Minibinder substitutions against a bacterial demethylase

A phenylalanine flanked by glycines stands out in a loop of the target, a bacterial demethylase whose sequence here may be a single domain. The site takes in this loop, the short helix before it, a nearby stretch of loop and the helix near the C-terminus. Every structure and every change in binding described below comes from computation, and none has been measured.

Target sequence: MIEKFKTKVGWTVYKIPAIKTTLWGGFGICDHCNSSTDFGYLIPVLNHYCCEKCFRDWEKTARFYPEDLEVENKRIKYYENILNIIEKRGKE

Starting binder, 92 residues: SEDEELREIIKLMLEIAILFRALAKKPSEELIEAVRETLKKLKEYIEKLFESTDDEELKELLKHFRNWVRRARRLLRRFERQERRARRAERQ

In silico complex, binder last:
């Protein structure tokens, strides 16, 4: 199941099974350390998929930049639109 | 049908993601070649469907899959470099 949440500083993140990241442009491989994972964290503002360790490391030092909210929002809309198209066509 | 072709494209994407996850665990020239061959087939299927369809929503999805192929090729090159490095270390 995809779990959408916000970090303490305000960034949107999806906790997502590796297999589902394939539909959103991922491979289930951490963009920071190249480890394979069964699930991970998709971070729209970065356009990165992370294992838990790399996500927690980023979260420790992440700062909120209001000017990047538009980038985050565009990517959220993009990801959710792609999933909606696939799900709609898969049901028909 | 277009939906059958789309399902085949998604199947190939999932197969490639599985191969990449295996490569992340253990370098393998055989798996690298399998990814290379499957990506070539995937690209051909994406372009064939893109050229044949009048469905704008499907074209939008296929543009997303084109970007996916580009990202997959970049990741493949990373594994190829890692495999070459491992082979050189064995000779030394």
């Amino acid at each position: 199941m995809i779990e959408k949440f916000k970090t303490k500083v305000g960034w949107t993140v999806y906790k997502i099974p590796a297999i589902k990241t394939t539909l959103w442009g991922g491979f289930g491989i951490c963009d920071h350390c190249n480890s394979s994972t069964d699930f991970g964290y998709l971070i729209p503002v970065l356009n990165h998929y992370c294992c838990e360790k790399c996500f927690r490391d980023w979260e420790k030092t992440a700062r909120f930049y209001p000017e990047d909210l538009e980038v985050e929002n565009k990517r959220i809309k993009y990801y959710e639109n792609i999933l909606n198209i696939i799900e709609k066509r898969g049901k028909e | 049908s277009e939906d059958e072709e789309l399902r085949e494209i998604i199947k190939l994407m999932l197969e490639i993601a599985i191969l990449f996850r295996a490569l992340a665990k253990k370098p393998s020239e055989e798996l690298i070649e399998a990814v290379r061959e499957t990506l070539k087939k995937l690209k051909e299927y994406i372009e064939k469907l893109f050229e044949s369809t009048d469905d704008e929503e499907l074209k939008e999805l296929l543009k997303h899959f084109r970007n996916w192929v580009r990202r997959a090729r970049r990741l493949l090159r990373r594994f190829e470099r890692q495999e070459r490095r491992a082979r050189r270390a064995e000779r030394q």

The binder meets the target mainly through helices 1 and 3. Binder F20, W68, R71, A72 and L75 gather around the loop phenylalanine, target F27. Binder L61 and H64 lie along the target's C-terminal helix, and binder D3 and D55 form salt bridges with target R89. Each variant is made from the baseline, the best design so far, and compared with it. Substitutions always refer to the binder.

Variant 1. E60M with H64Q, both in helix 3, is inferior by the score. Binder H64 hydrogen-bonds to the backbone of target L23 and to target Y78, while resting against target W24, Y78 and I82. Glutamine keeps only the Y78 interactions. Position 60 grazes the target with either side chain. Losing a ring that offers both a flat surface and hydrogen bonds is the likelier cause, although the two substitutions are not separated.

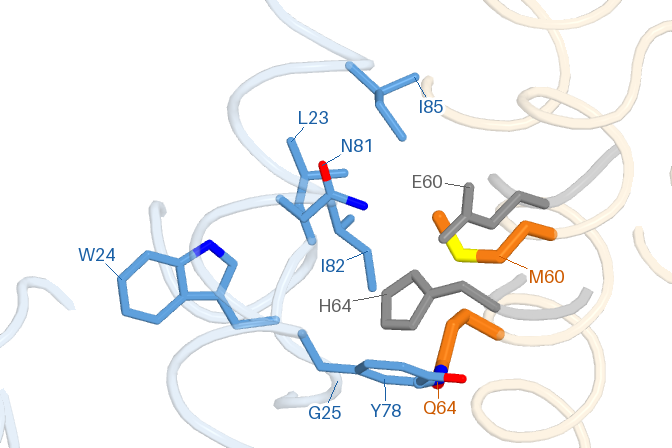
H64Q and E60M near target L23, W24, Y78, N81, I82 and I85, with old side chains in gray, new ones in orange and target residues in blue. Each close-up shows one of several predicted models, with close polar atoms joined by dashes; the discussion ignores those that don't recur across predictions.

Variant 2. L19I, in helix 1, is predicted to strengthen binding. Neither leucine nor isoleucine makes steady contact with the target here, and the one addition is that binder A17 now touches target T22. A small shift in how the helix sits is possible, but the contacts do not settle the cause. L19I enters the baseline.

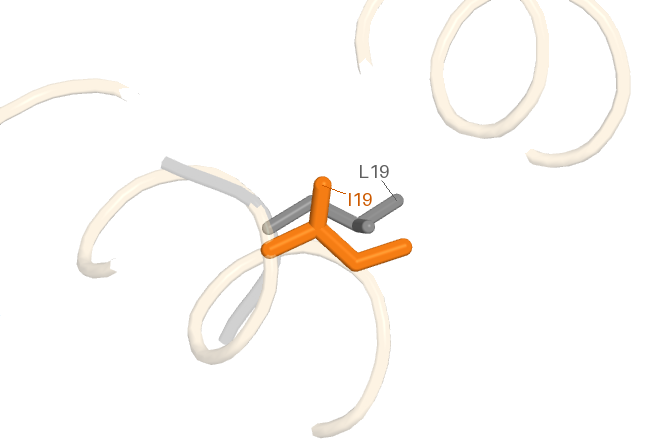
L19I, with no target residue close enough to be drawn.

Variant 3. D3Y with R71S is predicted to weaken binding. At the start of helix 1, tyrosine gives up the aspartate's salt bridge to target R89 and only brushes the target's tail. In helix 3, binder R71 hydrogen-bonds to the backbone of target G25 and lies against target G25 and F27, whereas the short serine reaches only F27. Each substitution removes a polar link, so either could be responsible.

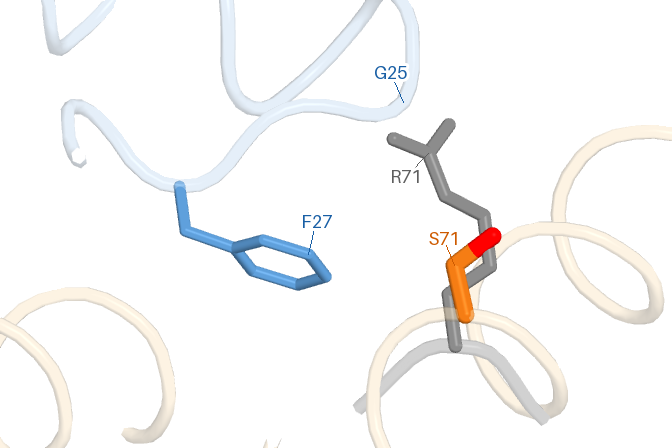
R71S beside target G25 and F27.

Variant 4. D3N with R78H leaves the score essentially unchanged. Binder D3 pairs with target R89 but also sits near the like charge of target E92. Neutral asparagine hydrogen-bonds to both, so relief from repulsion may offset the lost salt bridge. In helix 3, histidine still touches target N34 but lacks the arginine's hydrogen bond to it. The baseline stays.

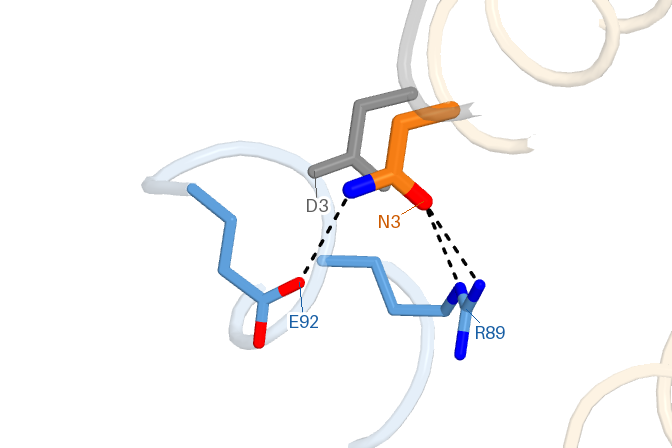
D3N beside target R89 and E92.

Variant 5. I10T with D55P is far inferior by the score. No reliable bound arrangement emerges, so the new contacts are unknown. In the baseline, binder I10 in helix 1 lightly touches target L23 and I86, and binder D55, in the loop before helix 3, pairs with target R89. Threonine makes a hydrophobic position more polar, while proline removes a charge and restricts the backbone. Either could disturb the binder's own fold as well as the interface.

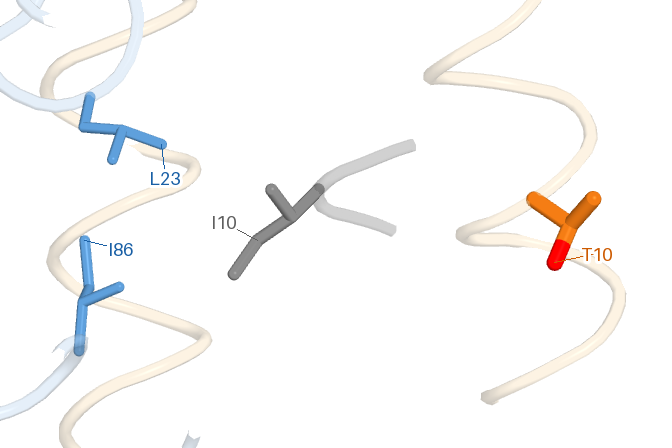
I10T near target L23 and I86, with the variant laid onto the earlier design's pose.

Variant 6. L75M, in helix 3, makes no appreciable difference to predicted binding. Leucine contacts target F27, and the longer methionine keeps that contact while also reaching target I29. This edge of the hydrophobic patch seems to accept either side chain, with no reward for the extra reach. The substitution is not kept.

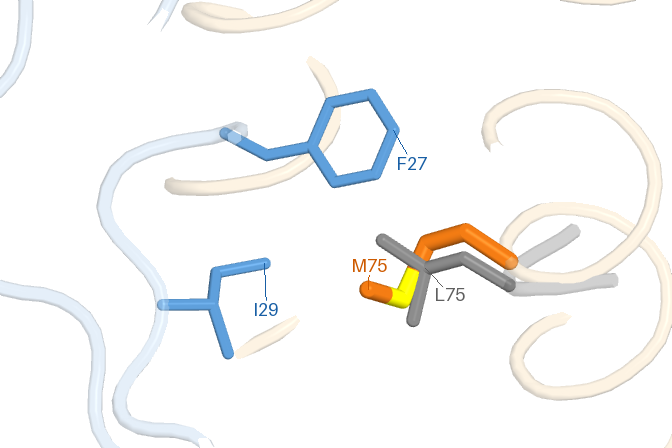
L75M beside target F27 and I29.

Variant 7. With F20Y and R78K, the score is level with the baseline. Tyrosine in helix 1 lies against target F27 as phenylalanine does, and its hydroxyl finds no hydrogen-bond partner on the target. Lysine preserves the arginine's hydrogen bond to target N34. Both replacements do the same work as the originals, and neither is carried forward.

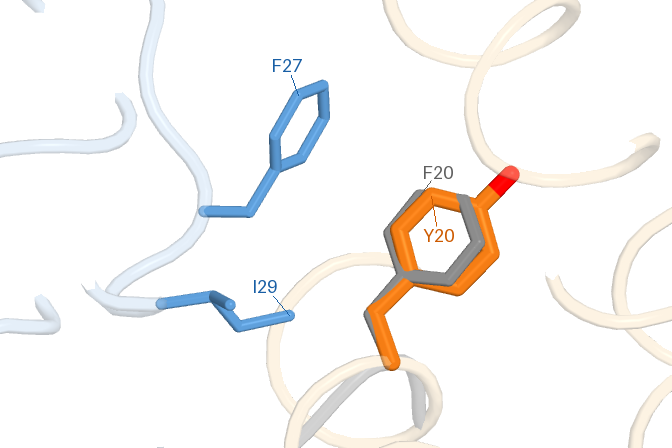
F20Y near target F27 and I29.

Variant 8. R71I alone is predicted to weaken binding. Isoleucine still touches target F27, but its side chain cannot donate a hydrogen bond, and both the bond and the packing with target G25 disappear. Nearby, binder W68 loses a hydrogen bond to the backbone of target G26. The result suggests that hydrophobic contact is not enough at position 71, where a long side chain with a donor at its tip can reach the loop backbone.

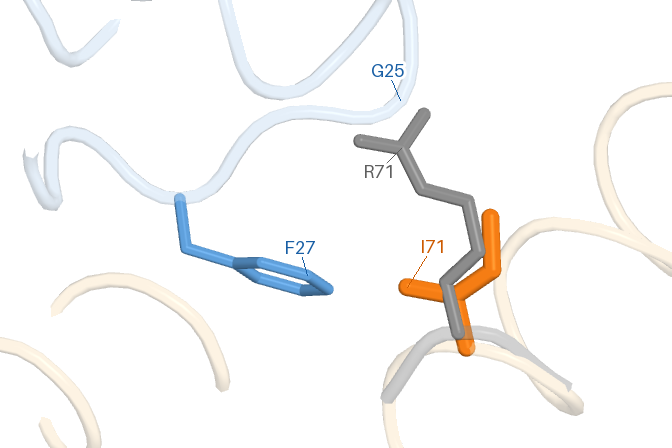
R71I beside target G25 and F27.

Variant 9. The score ranks K25Y with D55Q as inferior. Binder K25, in helix 1, grazes target S36, and tyrosine there makes no lasting contact. Glutamine at position 55 reduces the salt bridge with target R89 to a hydrogen bond. An acid plausibly suits that arginine better, although K25Y may share the cost.

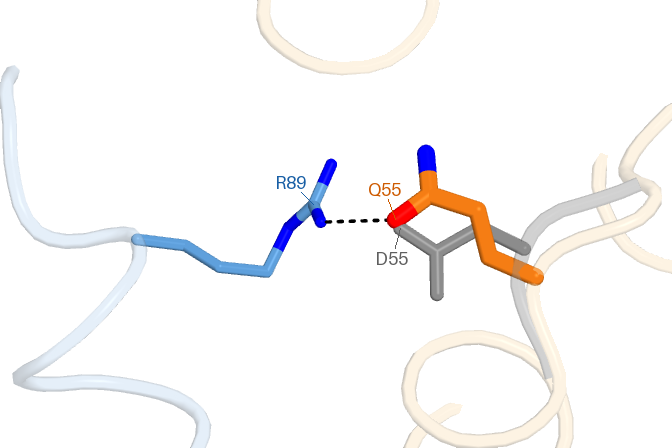
D55Q beside target R89.

Variant 10. L61Y with R71Y is predicted to weaken binding greatly. The model cannot place this binder on the target with confidence. In the baseline, binder L61 nestles among target I82, I85 and I86, where a large ring with a hydroxyl may not fit. Tyrosine at position 71 also replaces the flexible arginine that reaches target G25, so the damage cannot be assigned to one position.

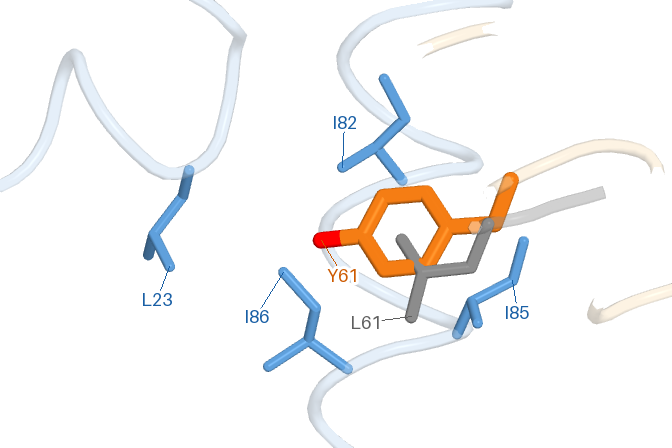
L61Y near target L23, I82, I85 and I86.

Variant 11. L6F with H64L is far inferior by the score. Phenylalanine in helix 1 keeps the leucine's contact with target R89 and adds target I86, while binder L61 loses touch with that same isoleucine. Leucine at position 64 still meets target Y78 and I82, but loses target W24 and both of the histidine's hydrogen bonds. As in variant 1, the link to the target L23 backbone is gone. This points toward a need for histidine, though crowding by binder F6 may contribute.

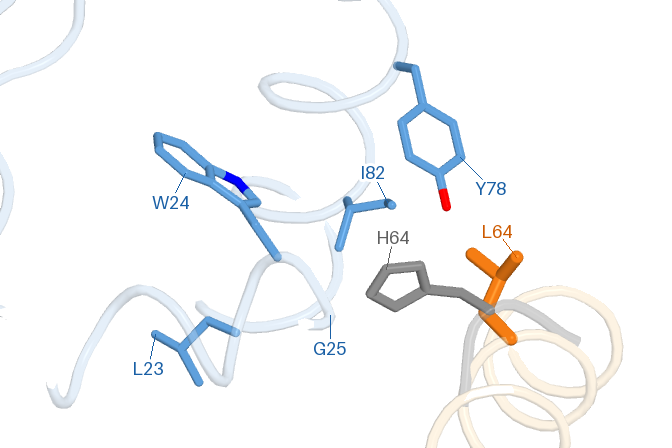
H64L near target L23, W24, Y78 and I82.

Variant 12. A17N with F20M, both in helix 1, is superior by the score. Binder A17 only touches target T22. Asparagine hydrogen-bonds to target T21, T22 and the backbone of A18, and also lies against target I19 and F27. Its short amide appears well matched to this cluster of hydroxyl and backbone groups. Methionine keeps the contact with target F27, which binder R21 now touches too. The new hydrogen bonds are an attractive explanation, but the flexible methionine may also help. Both substitutions join the baseline.

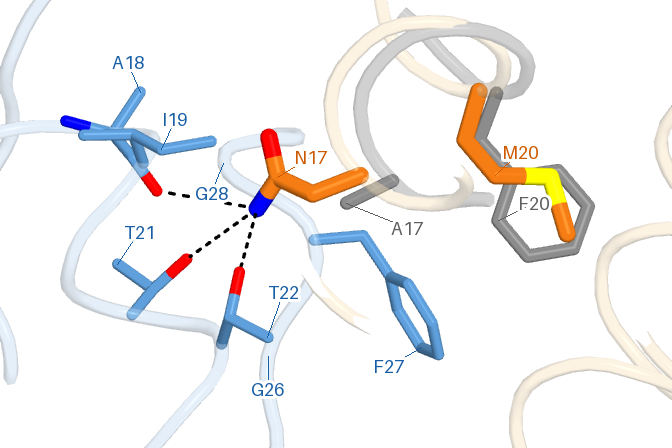
A17N and F20M among target A18, I19, T21, T22 and F27.

Variant 13. L61F with A72V is predicted to weaken binding sharply. No dependable complex is obtained. As in variant 10, a ring replaces the leucine that sits among target I82, I85 and I86, this time without a hydroxyl, which hints at a problem of size or shape. However, the β-branched valine at position 72, facing target F27, is less suited to a helix than alanine and could also be at fault.

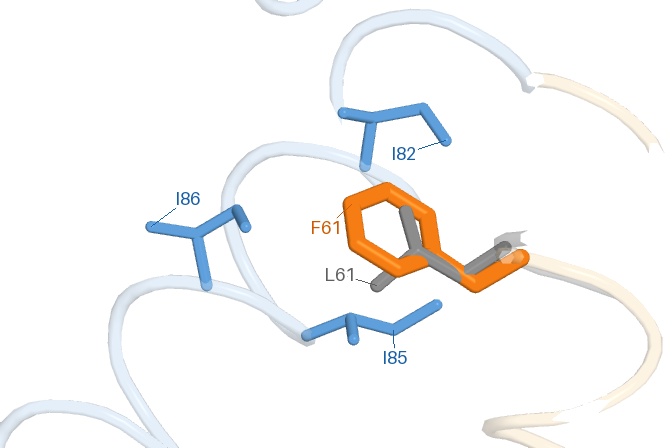
L61F near target I82, I85 and I86.

Variant 14. L6A is neutral by the score. Alanine gives up the leucine's contact with target R89, while binder E57 gains a salt bridge to that arginine. The leucine contact appears dispensable, or is compensated by the new charge pair. The baseline retains L6.

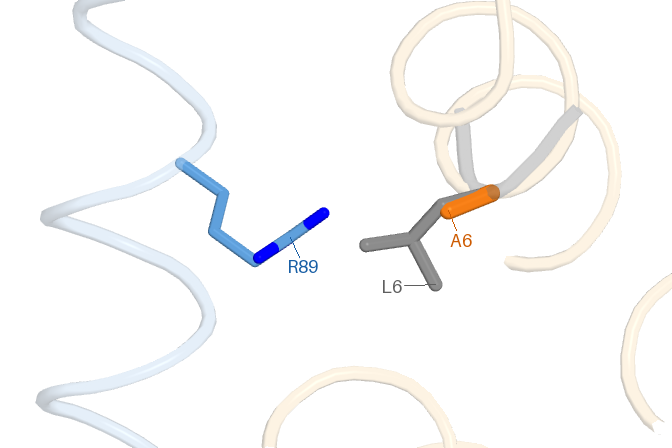
L6A near target R89.

Variant 15. A large weakening of binding is predicted for N17Y. Tyrosine touches target A18, I19, T22 and F27 and hydrogen-bonds to the backbone of target I19, but the asparagine's bonds to target A18, T21 and T22 all vanish. Binder L6, M13 and I18 also lose contacts, although binder R21 gains hydrogen bonds. The ring probably displaces helix 1. Since this substitution stands alone, it shows that position 17 matters in its own right.

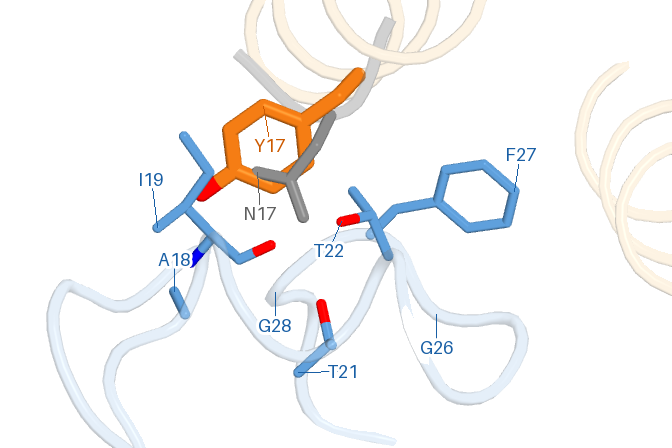
N17Y among target A18, I19, T21, T22 and F27.

Variant 16. N17Q with A34E is inferior by the score. Glutamine has the same target partners as asparagine, and position 34, in helix 2, has no steady target contact before or after. Binder R21 trades a hydrogen bond with target S36 for links to target T37 and D38. These contacts give no clear explanation. The longer amide may fit with more strain, or the glutamate may affect the binder itself.

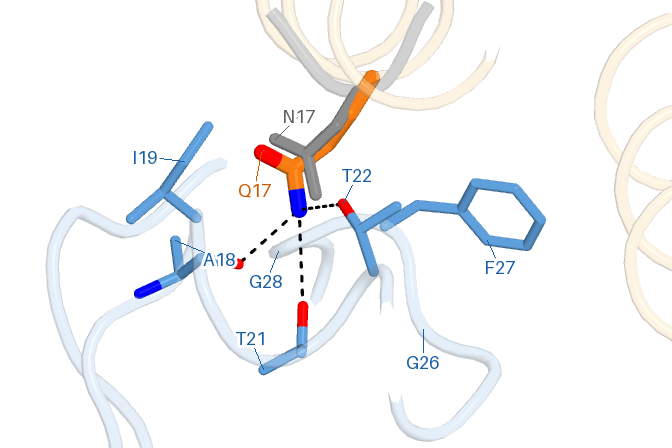
N17Q among target A18, I19, T21, T22 and F27.

Variant 17. W68F with R71K, both in helix 3, is predicted to strengthen binding. Phenylalanine keeps the tryptophan's contacts with target G25 and F27, but gives up target T22 and the hydrogen bonds to the T22 and G26 backbones. Binder N17 now bonds to target G26, and binder I16 reaches target F27, so the smaller ring may let helix 1 settle closer. Lysine preserves the bond to the target G25 backbone that serine and isoleucine lack. The individual contributions are unresolved, and both substitutions pass into the baseline.

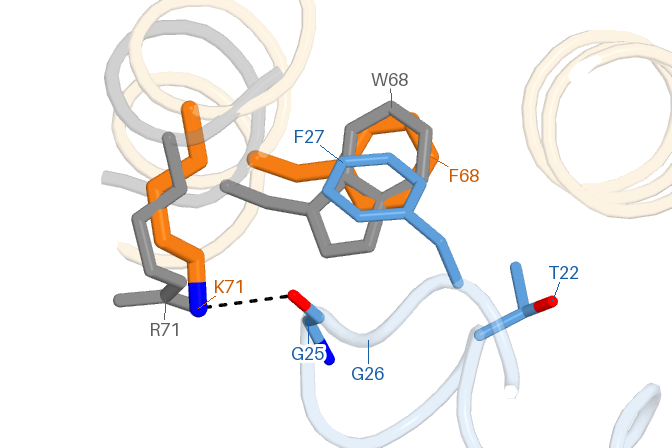
W68F and R71K beside target T22, G25, G26 and F27.

Variant 18. By the score, L61Q is far inferior. Glutamine holds none of the leucine's contacts with target I82, I85 and I86. Its neighbours suffer too: binder E57 leaves target I85, and binder H64 loses target W24 and its bond to the L23 backbone. A polar amide is a poor partner for three isoleucines. Together with the two aromatic variants, this suggests that position 61 needs both the hydrophobicity and the size of leucine.

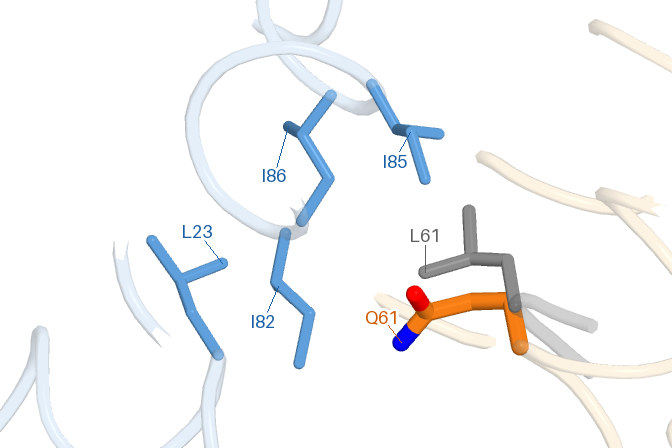
L61Q near target L23, I82, I85 and I86.

Variant 19. L14M with A72L leaves predicted binding about where it is. Methionine in helix 1 keeps the contacts with target I19 and T22 and adds target L23. Leucine at position 72 touches target F27 as alanine does, and binder F79 gains contact with target I29. Position 72 therefore seems to have room for a larger side chain, making bulk there an unlikely explanation for variant 13. Neither substitution is kept.

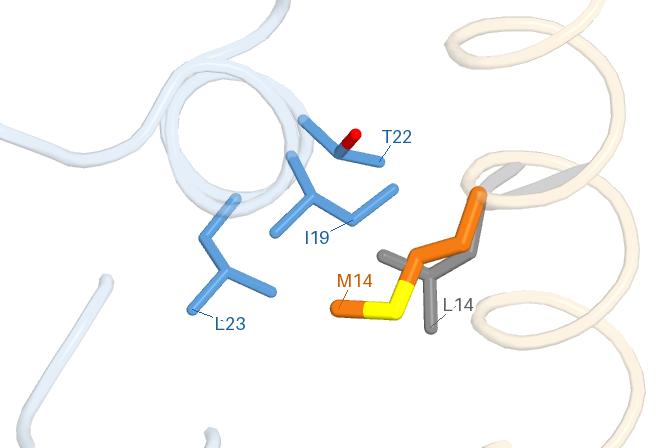
L14M beside target I19, T22 and L23.

The best design overall is variant 17, which carries L19I, A17N, F20M, W68F and R71K. It is far superior to the starting binder by the score, and its interface is predicted with confidence.

Final binder: SEDEELREIIKLMLEINIIMRALAKKPSEELIEAVRETLKKLKEYIEKLFESTDDEELKELLKHFRNFVRKARRLLRRFERQERRARRAERQ

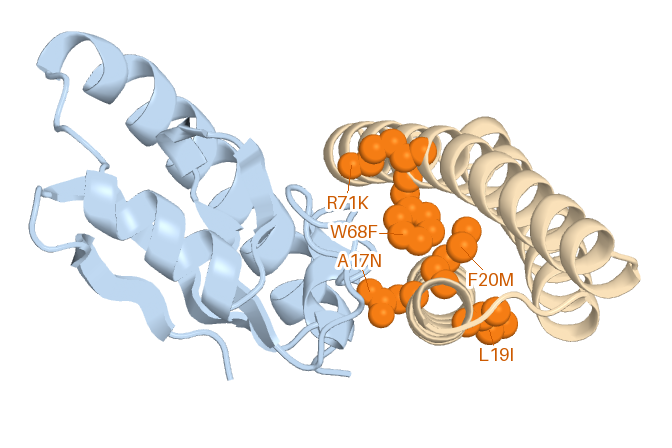
The whole final complex, with the target in pale blue, the binder in pale orange and the side chains that differ from the start as orange spheres.

Around target F27, the predictions favor a hydrophobic surround with well-placed hydrogen bonds to the neighbouring backbone and threonines. Binder I16, M20, F68, A72 and L75 supply the hydrophobic surface. Asparagine at binder position 17 is the preferred partner for target T21, T22 and the backbones of A18 and G26. Position 71 calls for a long donor, lysine or arginine, that reaches target G25. Isoleucine is favored over leucine at binder position 19, for reasons the contacts leave open.

Along the target's C-terminal helix, the predictions favor leucine at binder position 61, against target I82, I85 and I86. They also support histidine at 64, linking target Y78 to the L23 backbone, and aspartate at 55, opposite target R89, although these two are tested only in paired substitutions. Binder positions 3, 6, 14, 72, 75 and 78 each tolerate at least one alternative without a predicted gain.

The changes to avoid, on these predictions, are a polar side chain or probably an aromatic one at binder position 61, a bulky ring at 17, and any replacement at 64 or 71 that gives up the hydrogen bond to the target backbone.